Nanobody variants against bacterial protein impA

A strand phenylalanine, surrounded by several CDR2 side chains of the starting nanobody, distinguished the site modelled on the bacterial protein impA.

Target sequence: MNPPFDIPAVDTKPVSNMYSDKVPAGFPSPAADYAERPLDLNDYCIKKPAATFFVRAQGDSMRGVGIYDNDLLVVDRSLSAAHRRIVIAVVDGEFTVKRLDLSDPDRPVLRAENPEYQDIHLKDGNELQIFGVVRNVIHSTLDV

Starting nanobody: EVQLVESGGGLVQAGGSLRLSCVASGITIENLLLAWYRQPPGNERDWVATIALDYTKYADSVKGRFTVSRDNAKNTLYLQMNSLEPEDTATYYCWDQLYNIWGQGTLVTVSS

Computed backbone of the complex, before any changes:
């Protein structure tokens, strides 16, 4: 993904652009039925702005699900940290991105999605602090 | 240039309070994951607290005594430290996860 600098993050008006009708109205709106809307990356990735924050992925432990080192992660606190979701957690003061395994809710496991990495098995007394669910991954191709 | 600058450290008696500040420039902190760490003399850096949006978490050693907060209008992260103990003596650093930027640190000394 190119660096997001021409994306109108501070521009609240969409520019005229191509789009598909995703949500047909029960009656036509003046613009939606006849014009293509611009793709606005903020609308695509940020569903709840007040609940959204950004982090960088560190390391390769999630490579098996398409998350690479230094990818930009869009994290959403409005999503529940449910079984099998990819989460941002702090374990003993270290930030990590893992798949949450709540097969045993009393013994959570943070799963790596890379066979070269070990899962983090949490015991009584270990701190598991989940900061949100990863909604989107943005991978820049300019640094490869 | 992205910078984090801590201030507010100093010498304080056990049981006292301090408020640390971390002023950010070159980035807007509102939607970032931010943390406080501390490095006691001769020891490794330890995690203290993390904030993302309004969500906060604390190391067990400081829970109930320390409060992390931010003021988005001032682009500033705070650490309110109450009921200080000699074991809290350390250099305190703020950290921004997105750019992996550390401040220079501010020394807190808690005397008996």
């Amino acid at each position: 993904m190119n660096p997001p600098f021409d994306i109108p993050a501070v521009d609240t008006k969409p520019v005229s652009n191509m789009y598909s009708d995703k949500v047909p109205a029960g009656f036509p709106s003046p613009a939606a039925d006849y014009a293509e809307r611009p793709l606005d990356l903020n609308d695509y990735c940020i569903k709840k702005p007040a609940a959204t924050f950004f982090v960088r992925a560190q390391g390769d432990s999630m490579r098996g699900v398409g998350i690479y080192d230094n990818d930009l992660l869009v994290v959403d606190r409005s999503l529940s940290a449910a079984h099998r979701r990819i989460v941002i957690a702090v374990v003993d003061g270290e930030f990590t991105v893992k798949r949450l395994d709540l097969s045993d809710p009393d013994r959570p496991v943070l799963r790596a999605e890379n066979p070269e990495y070990q899962d983090i098995h949490l015991k009584d007394g270990n701190e598991l602090q989940i900061f949100g669910v990863v909604r989107n991954v943005i991978h820049s191709t300019l640094d490869v | 240039e992205v910078q984090l600058v801590e201030s507010g450290g100093g010498l304080v008696q056990a049981g006292g309070s301090l408020r640390l500040s971390c002023v950010a420039s070159g980035i807007t902190i509102e939607n970032l994951l931010l943390a406080w760490y501390r490095q006691p003399p001769g020891n490794e850096r330890d995690w203290v607290a993390t904030i993302a949006l309004d969500y906060t978490k604390y190391a067990d050693s400081v829970k109930g005594r320390f409060t992390v907060s931010r003021d988005n209008a001032k682009n500033t992260l705070y650490l309110q430290m109450n009921s200080l103990e000699p074991e809290d003596t350390a250099t305190y650093y703020c950290w921004d996860q997105l750019y992996n930027i550390w401040g220079q640190g501010t020394l807190v000394t808690v005397s008996s």

All structures were predicted, and every outcome rested on a computed assessment of their interfaces rather than on measurement. Numbering runs sequentially along each chain, not by an antibody scheme, and all edits were in the binder.

That phenylalanine, target F131, met binder T50, A52, Y55 and K57. Nearby, target residues T52 to R56 formed a strand contacted by binder N31 and L33 in CDR1 and Q97 and L98 in CDR3.

(1) K to A at position 57, with L to F at position 98, was predicted to stabilize the complex, and this variant became the running best. Binder A57 kept the lysine's contacts with target Q129 and F131. Binder F98 lay against target F54, V55 and R56, as leucine had, and also reached L72. The ring probably covered this largely nonpolar patch more fully, although neither edit was tested alone.

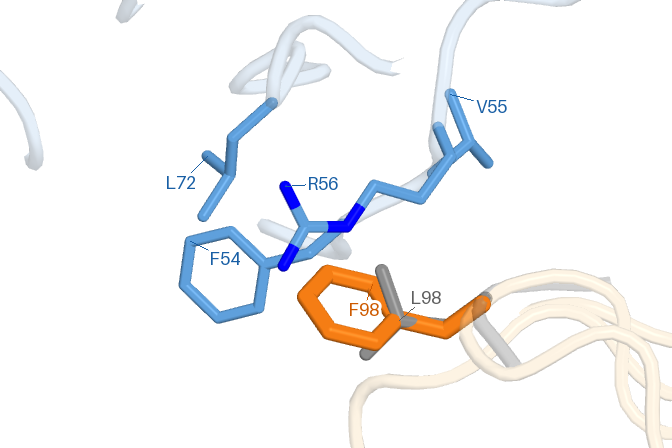
L to F at position 98 beside target F54, V55, R56 and L72, with the old side chain gray, the new one orange and target residues blue. The close-ups each come from a single predicted structure, whose polar contacts are dashed; some don't hold up in repeat predictions, and the text doesn't count them.

(2) A to F at position 52 was predicted to destabilize the complex greatly. The CDR2 alanine had nestled against target F53 and F131, whereas the variant could not be placed reliably. There was probably room for a methyl group but not a third ring.

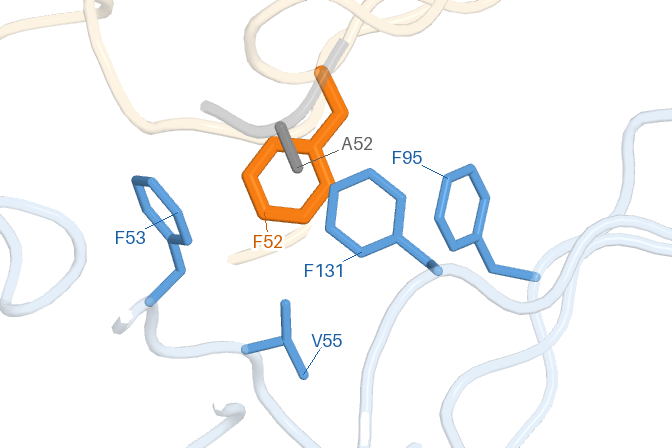
A to F at position 52, with target F53, V55, F95 and F131.

(3) Pairing A to Q at position 52 with Y to L at position 55 brought a large predicted destabilization. The binder sat differently: Q52 contacted target F53 and F54 and hydrogen-bonded to the F54 backbone. Binder Y55 had touched target R77 and F131 and hydrogen-bonded to Q129, while L55 met target A50, T52 and F53. Both positions thus left F131, a loss the new contacts apparently did not offset.

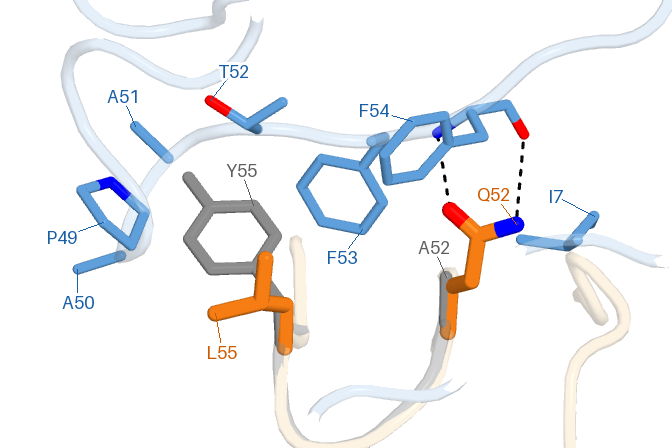
A to Q at position 52 and Y to L at position 55, with the old binder overlaid on the new pose near target A50, T52, F53 and F54.

(4) With F to I at position 98, the complex was predicted to be less stable. Isoleucine retained target F54 and V55 but lost R56 and L72, although binder Y55 gained a contact with target I130. The shorter, branched side chain seemed unable to span the patch.

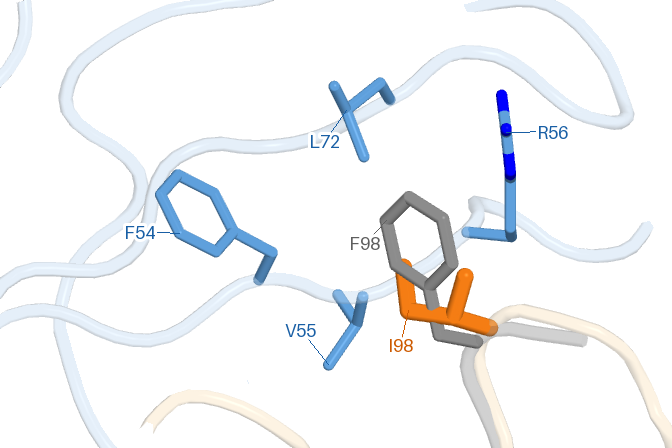
F to I at position 98, with target F54, V55, R56 and L72.

(5) Y to G at position 55 sharply destabilized the modelled complex. No dependable arrangement emerged to show what replaced the tyrosine's contacts with target R77, Q129 and F131. Glycine offers no side chain for packing and frees the backbone, so it may have loosened CDR2.

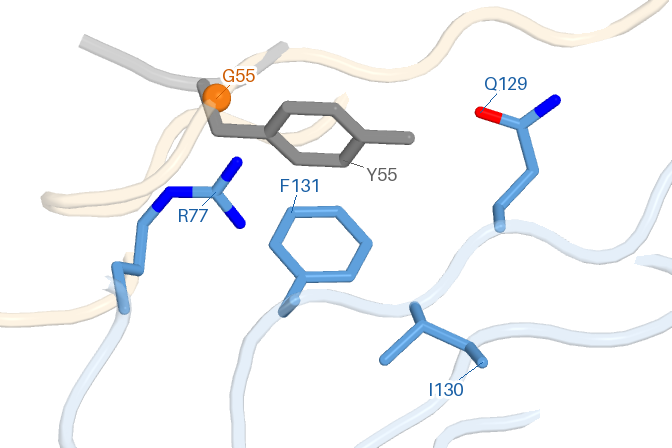
Y to G at position 55, overlaid on the earlier pose beside target R77, Q129, I130 and F131.

(6) For Q to V at position 97, the prediction was strong destabilization. Glutamine had rested against target V55 and F95 while hydrogen-bonding to the R56 backbone. The variant's placement was uncertain, but a valine side chain cannot form that bond, which plausibly mattered.

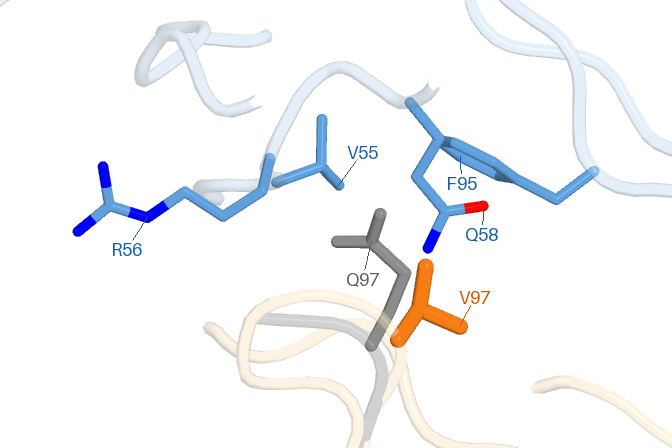
Q to V at position 97, overlaid on the earlier pose beside target V55, R56, Q58 and F95.

(7) Q to Y at position 97 and F to Y at position 98 together were predicted to destabilize the complex severely. The original pair had covered target F54 to R56, L72 and F95, and the tyrosines yielded no trustworthy binding mode. Bulk at 97 or a hydroxyl at 98 could have been responsible.

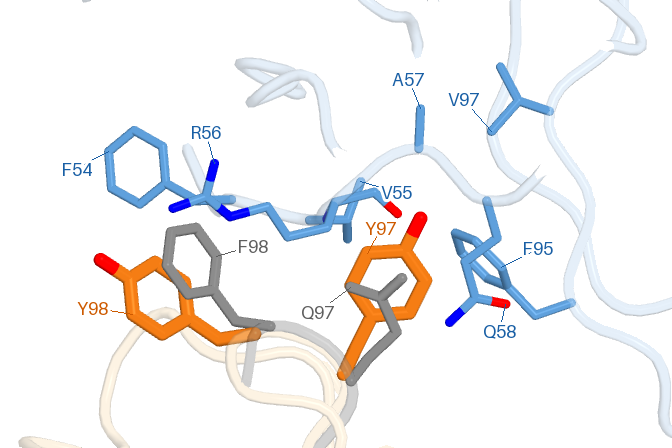
Q to Y at position 97 and F to Y at position 98, overlaid on the earlier pose near target F54, V55, R56 and F95.

(8) Q to S at position 97 left the predicted complex far less stable. Serine only grazed target V55, R56 and Q58, losing the F95 contact and the bond to the R56 backbone. Polarity without glutamine's reach appeared insufficient.

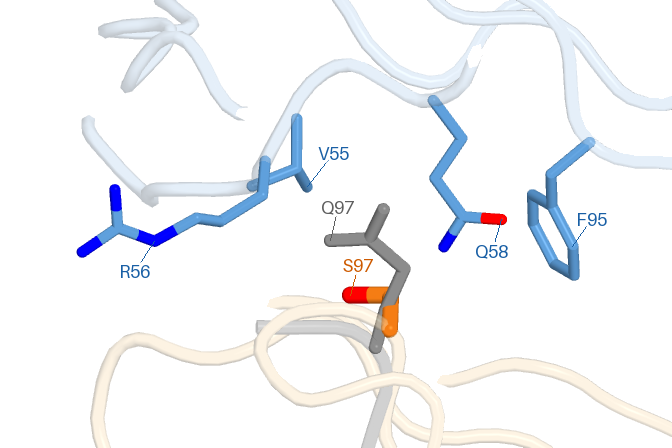
Q to S at position 97, with target V55, R56, Q58 and F95.

(9) The variant combining Y to E at position 55 and Q to Y at position 97 was predicted to destabilize the complex heavily. Its orientation was unresolved. It put a charge where tyrosine had met target F131 and removed the amide bonded to target R56, and either change might have been costly.

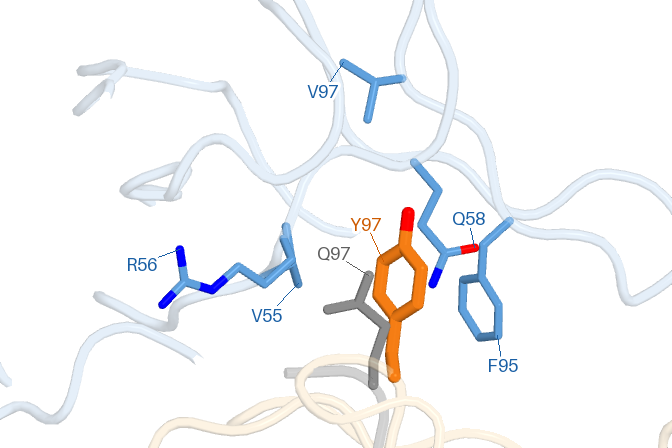
Q to Y at position 97, with target V55, R56, Q58, F95 and V97.

(10) F to D at position 98 caused a steep fall in predicted stability. The ring's contacts with target F54, V55, R56 and L72 gave way to an ill-defined interface. Despite the nearby arginine, a short, charged side chain probably suited this greasy surface poorly.

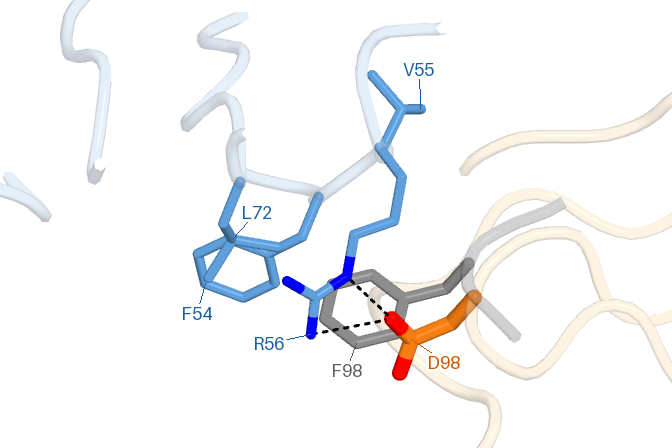
F to D at position 98, with target F54, V55, R56 and L72.

(11) L to A at position 32 was predicted to be highly destabilizing. This CDR1 leucine had only brushed target F53 and F54, and the variant had no reliable placement, so contacts did not explain the result. Leucine may have supported the loop carrying binder N31 and L33.

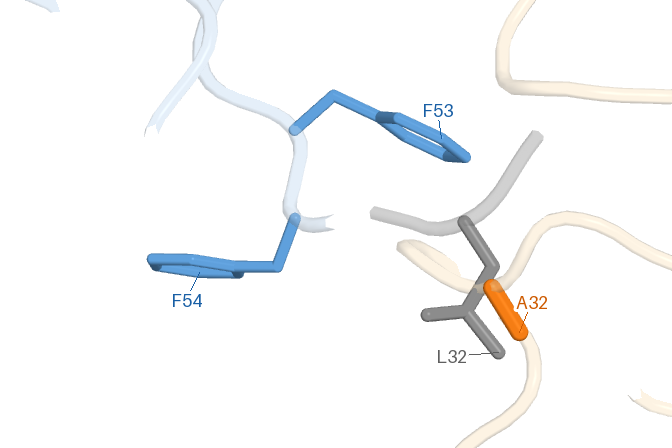
L to A at position 32, with target F53 and F54.

(12) W to H at position 95, alongside F to E at position 98, greatly destabilized the computed complex. Binder W95 had scarcely reached target Q58, whereas F98 had covered the patch around target F54 and L72. No convincing fit was found. Acid at 98 was a plausible cause, though the tryptophan might also have shaped CDR3.

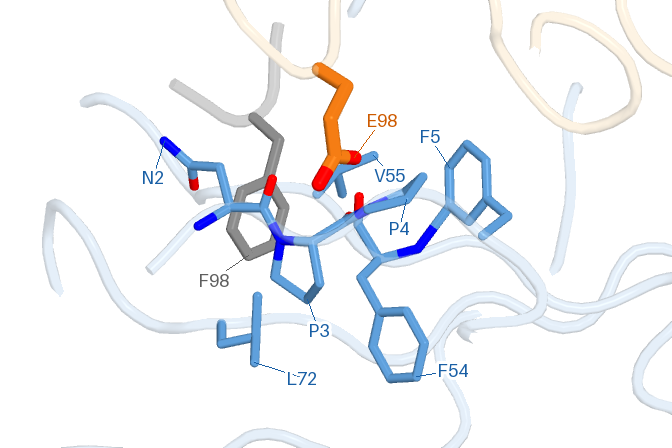
F to E at position 98, with target residues including F5, F54, V55 and L72.

(13) After L to F at position 34 and Q to S at position 97, a major destabilization was predicted. Neither residue at 34 touched the target consistently, and serine merely skimmed target F54 and V55, lacking glutamine's hydrogen bond. The binder shifted: its N31 bonded to the target P49 backbone and its L53 met target A50, but its A52 left target F131. Serine alone had already been costly, so the effect of position 34 remained unclear.

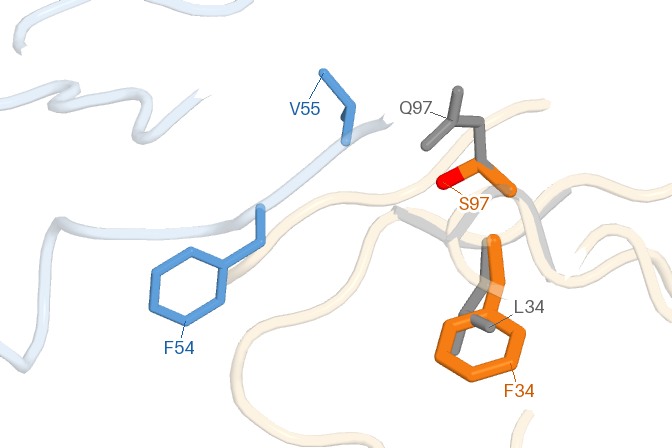
L to F at position 34 and Q to S at position 97, with the old binder overlaid on the new pose near target F54 and V55.

(14) T to Y at position 50 was predicted to stabilize the complex, and the edit joined those of variant 1 in the running best. Threonine had touched only target F131, while tyrosine also reached V90 and F95 and hydrogen-bonded to the G93 backbone. Its ring and hydroxyl apparently outweighed a new close approach of like charges, binder D60 and target E127.

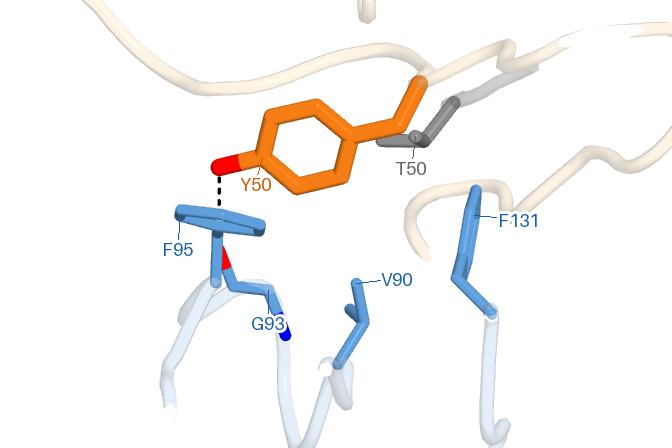
T to Y at position 50, with target V90, G93, F95 and F131.

(15) Y to A at position 55 further stabilized the modelled complex and was kept. In the running best, the tyrosine had contacted only target R77. Alanine touched both R77 and F131, and binder D54 gained a salt bridge to R77. A methyl group may have made room for that pairing while preserving packing and backbone restraint that glycine lacked, although glycine was tested before binder Y50 was present.

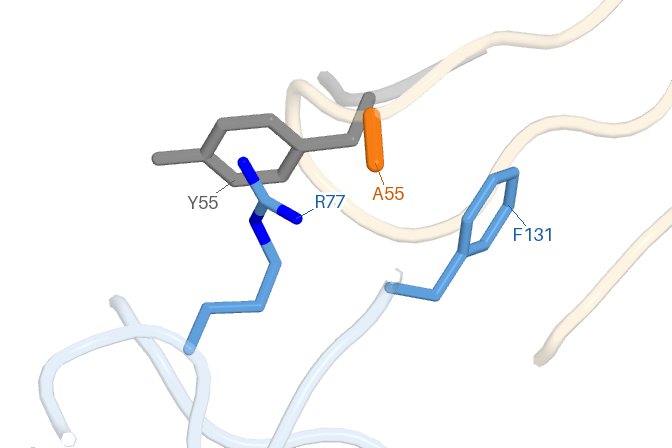
Y to A at position 55, with target R77 and F131.

Variant 15 was the best overall. Carrying Y50, A55, A57 and F98, it was predicted to form a far more stable complex than the starting nanobody, with a confidently modelled interface.

Final nanobody: EVQLVESGGGLVQAGGSLRLSCVASGITIENLLLAWYRQPPGNERDWVAYIALDATAYADSVKGRFTVSRDNAKNTLYLQMNSLEPEDTATYYCWDQFYNIWGQGTLVTVSS

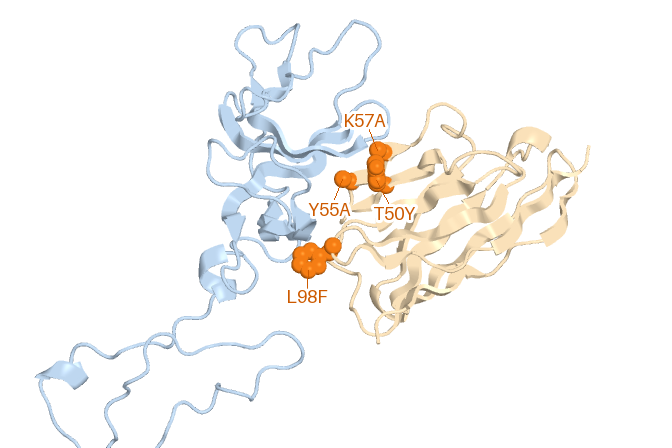
The whole final complex, with the target pale blue, the binder pale orange and side chains that differ from the start as orange spheres.

Along the target's T52 to R56 strand, the predictions favored binder glutamine at 97, long enough to hydrogen-bond to the backbone, and phenylalanine at 98, which reached target L72. Binder N31 and L33, never varied, also held this strand. Around target F131, they favored tyrosine at binder position 50 and alanine at 52 and 55, with alanine at 57 accommodated but untested alone. Modelled salt bridges joined binder D54 to target R77 and binder K63 to target E127. The predictions argued against bulk at 52, glycine at 55, trimming binder L32, replacing the glutamine at 97, and smaller or acidic side chains at 98.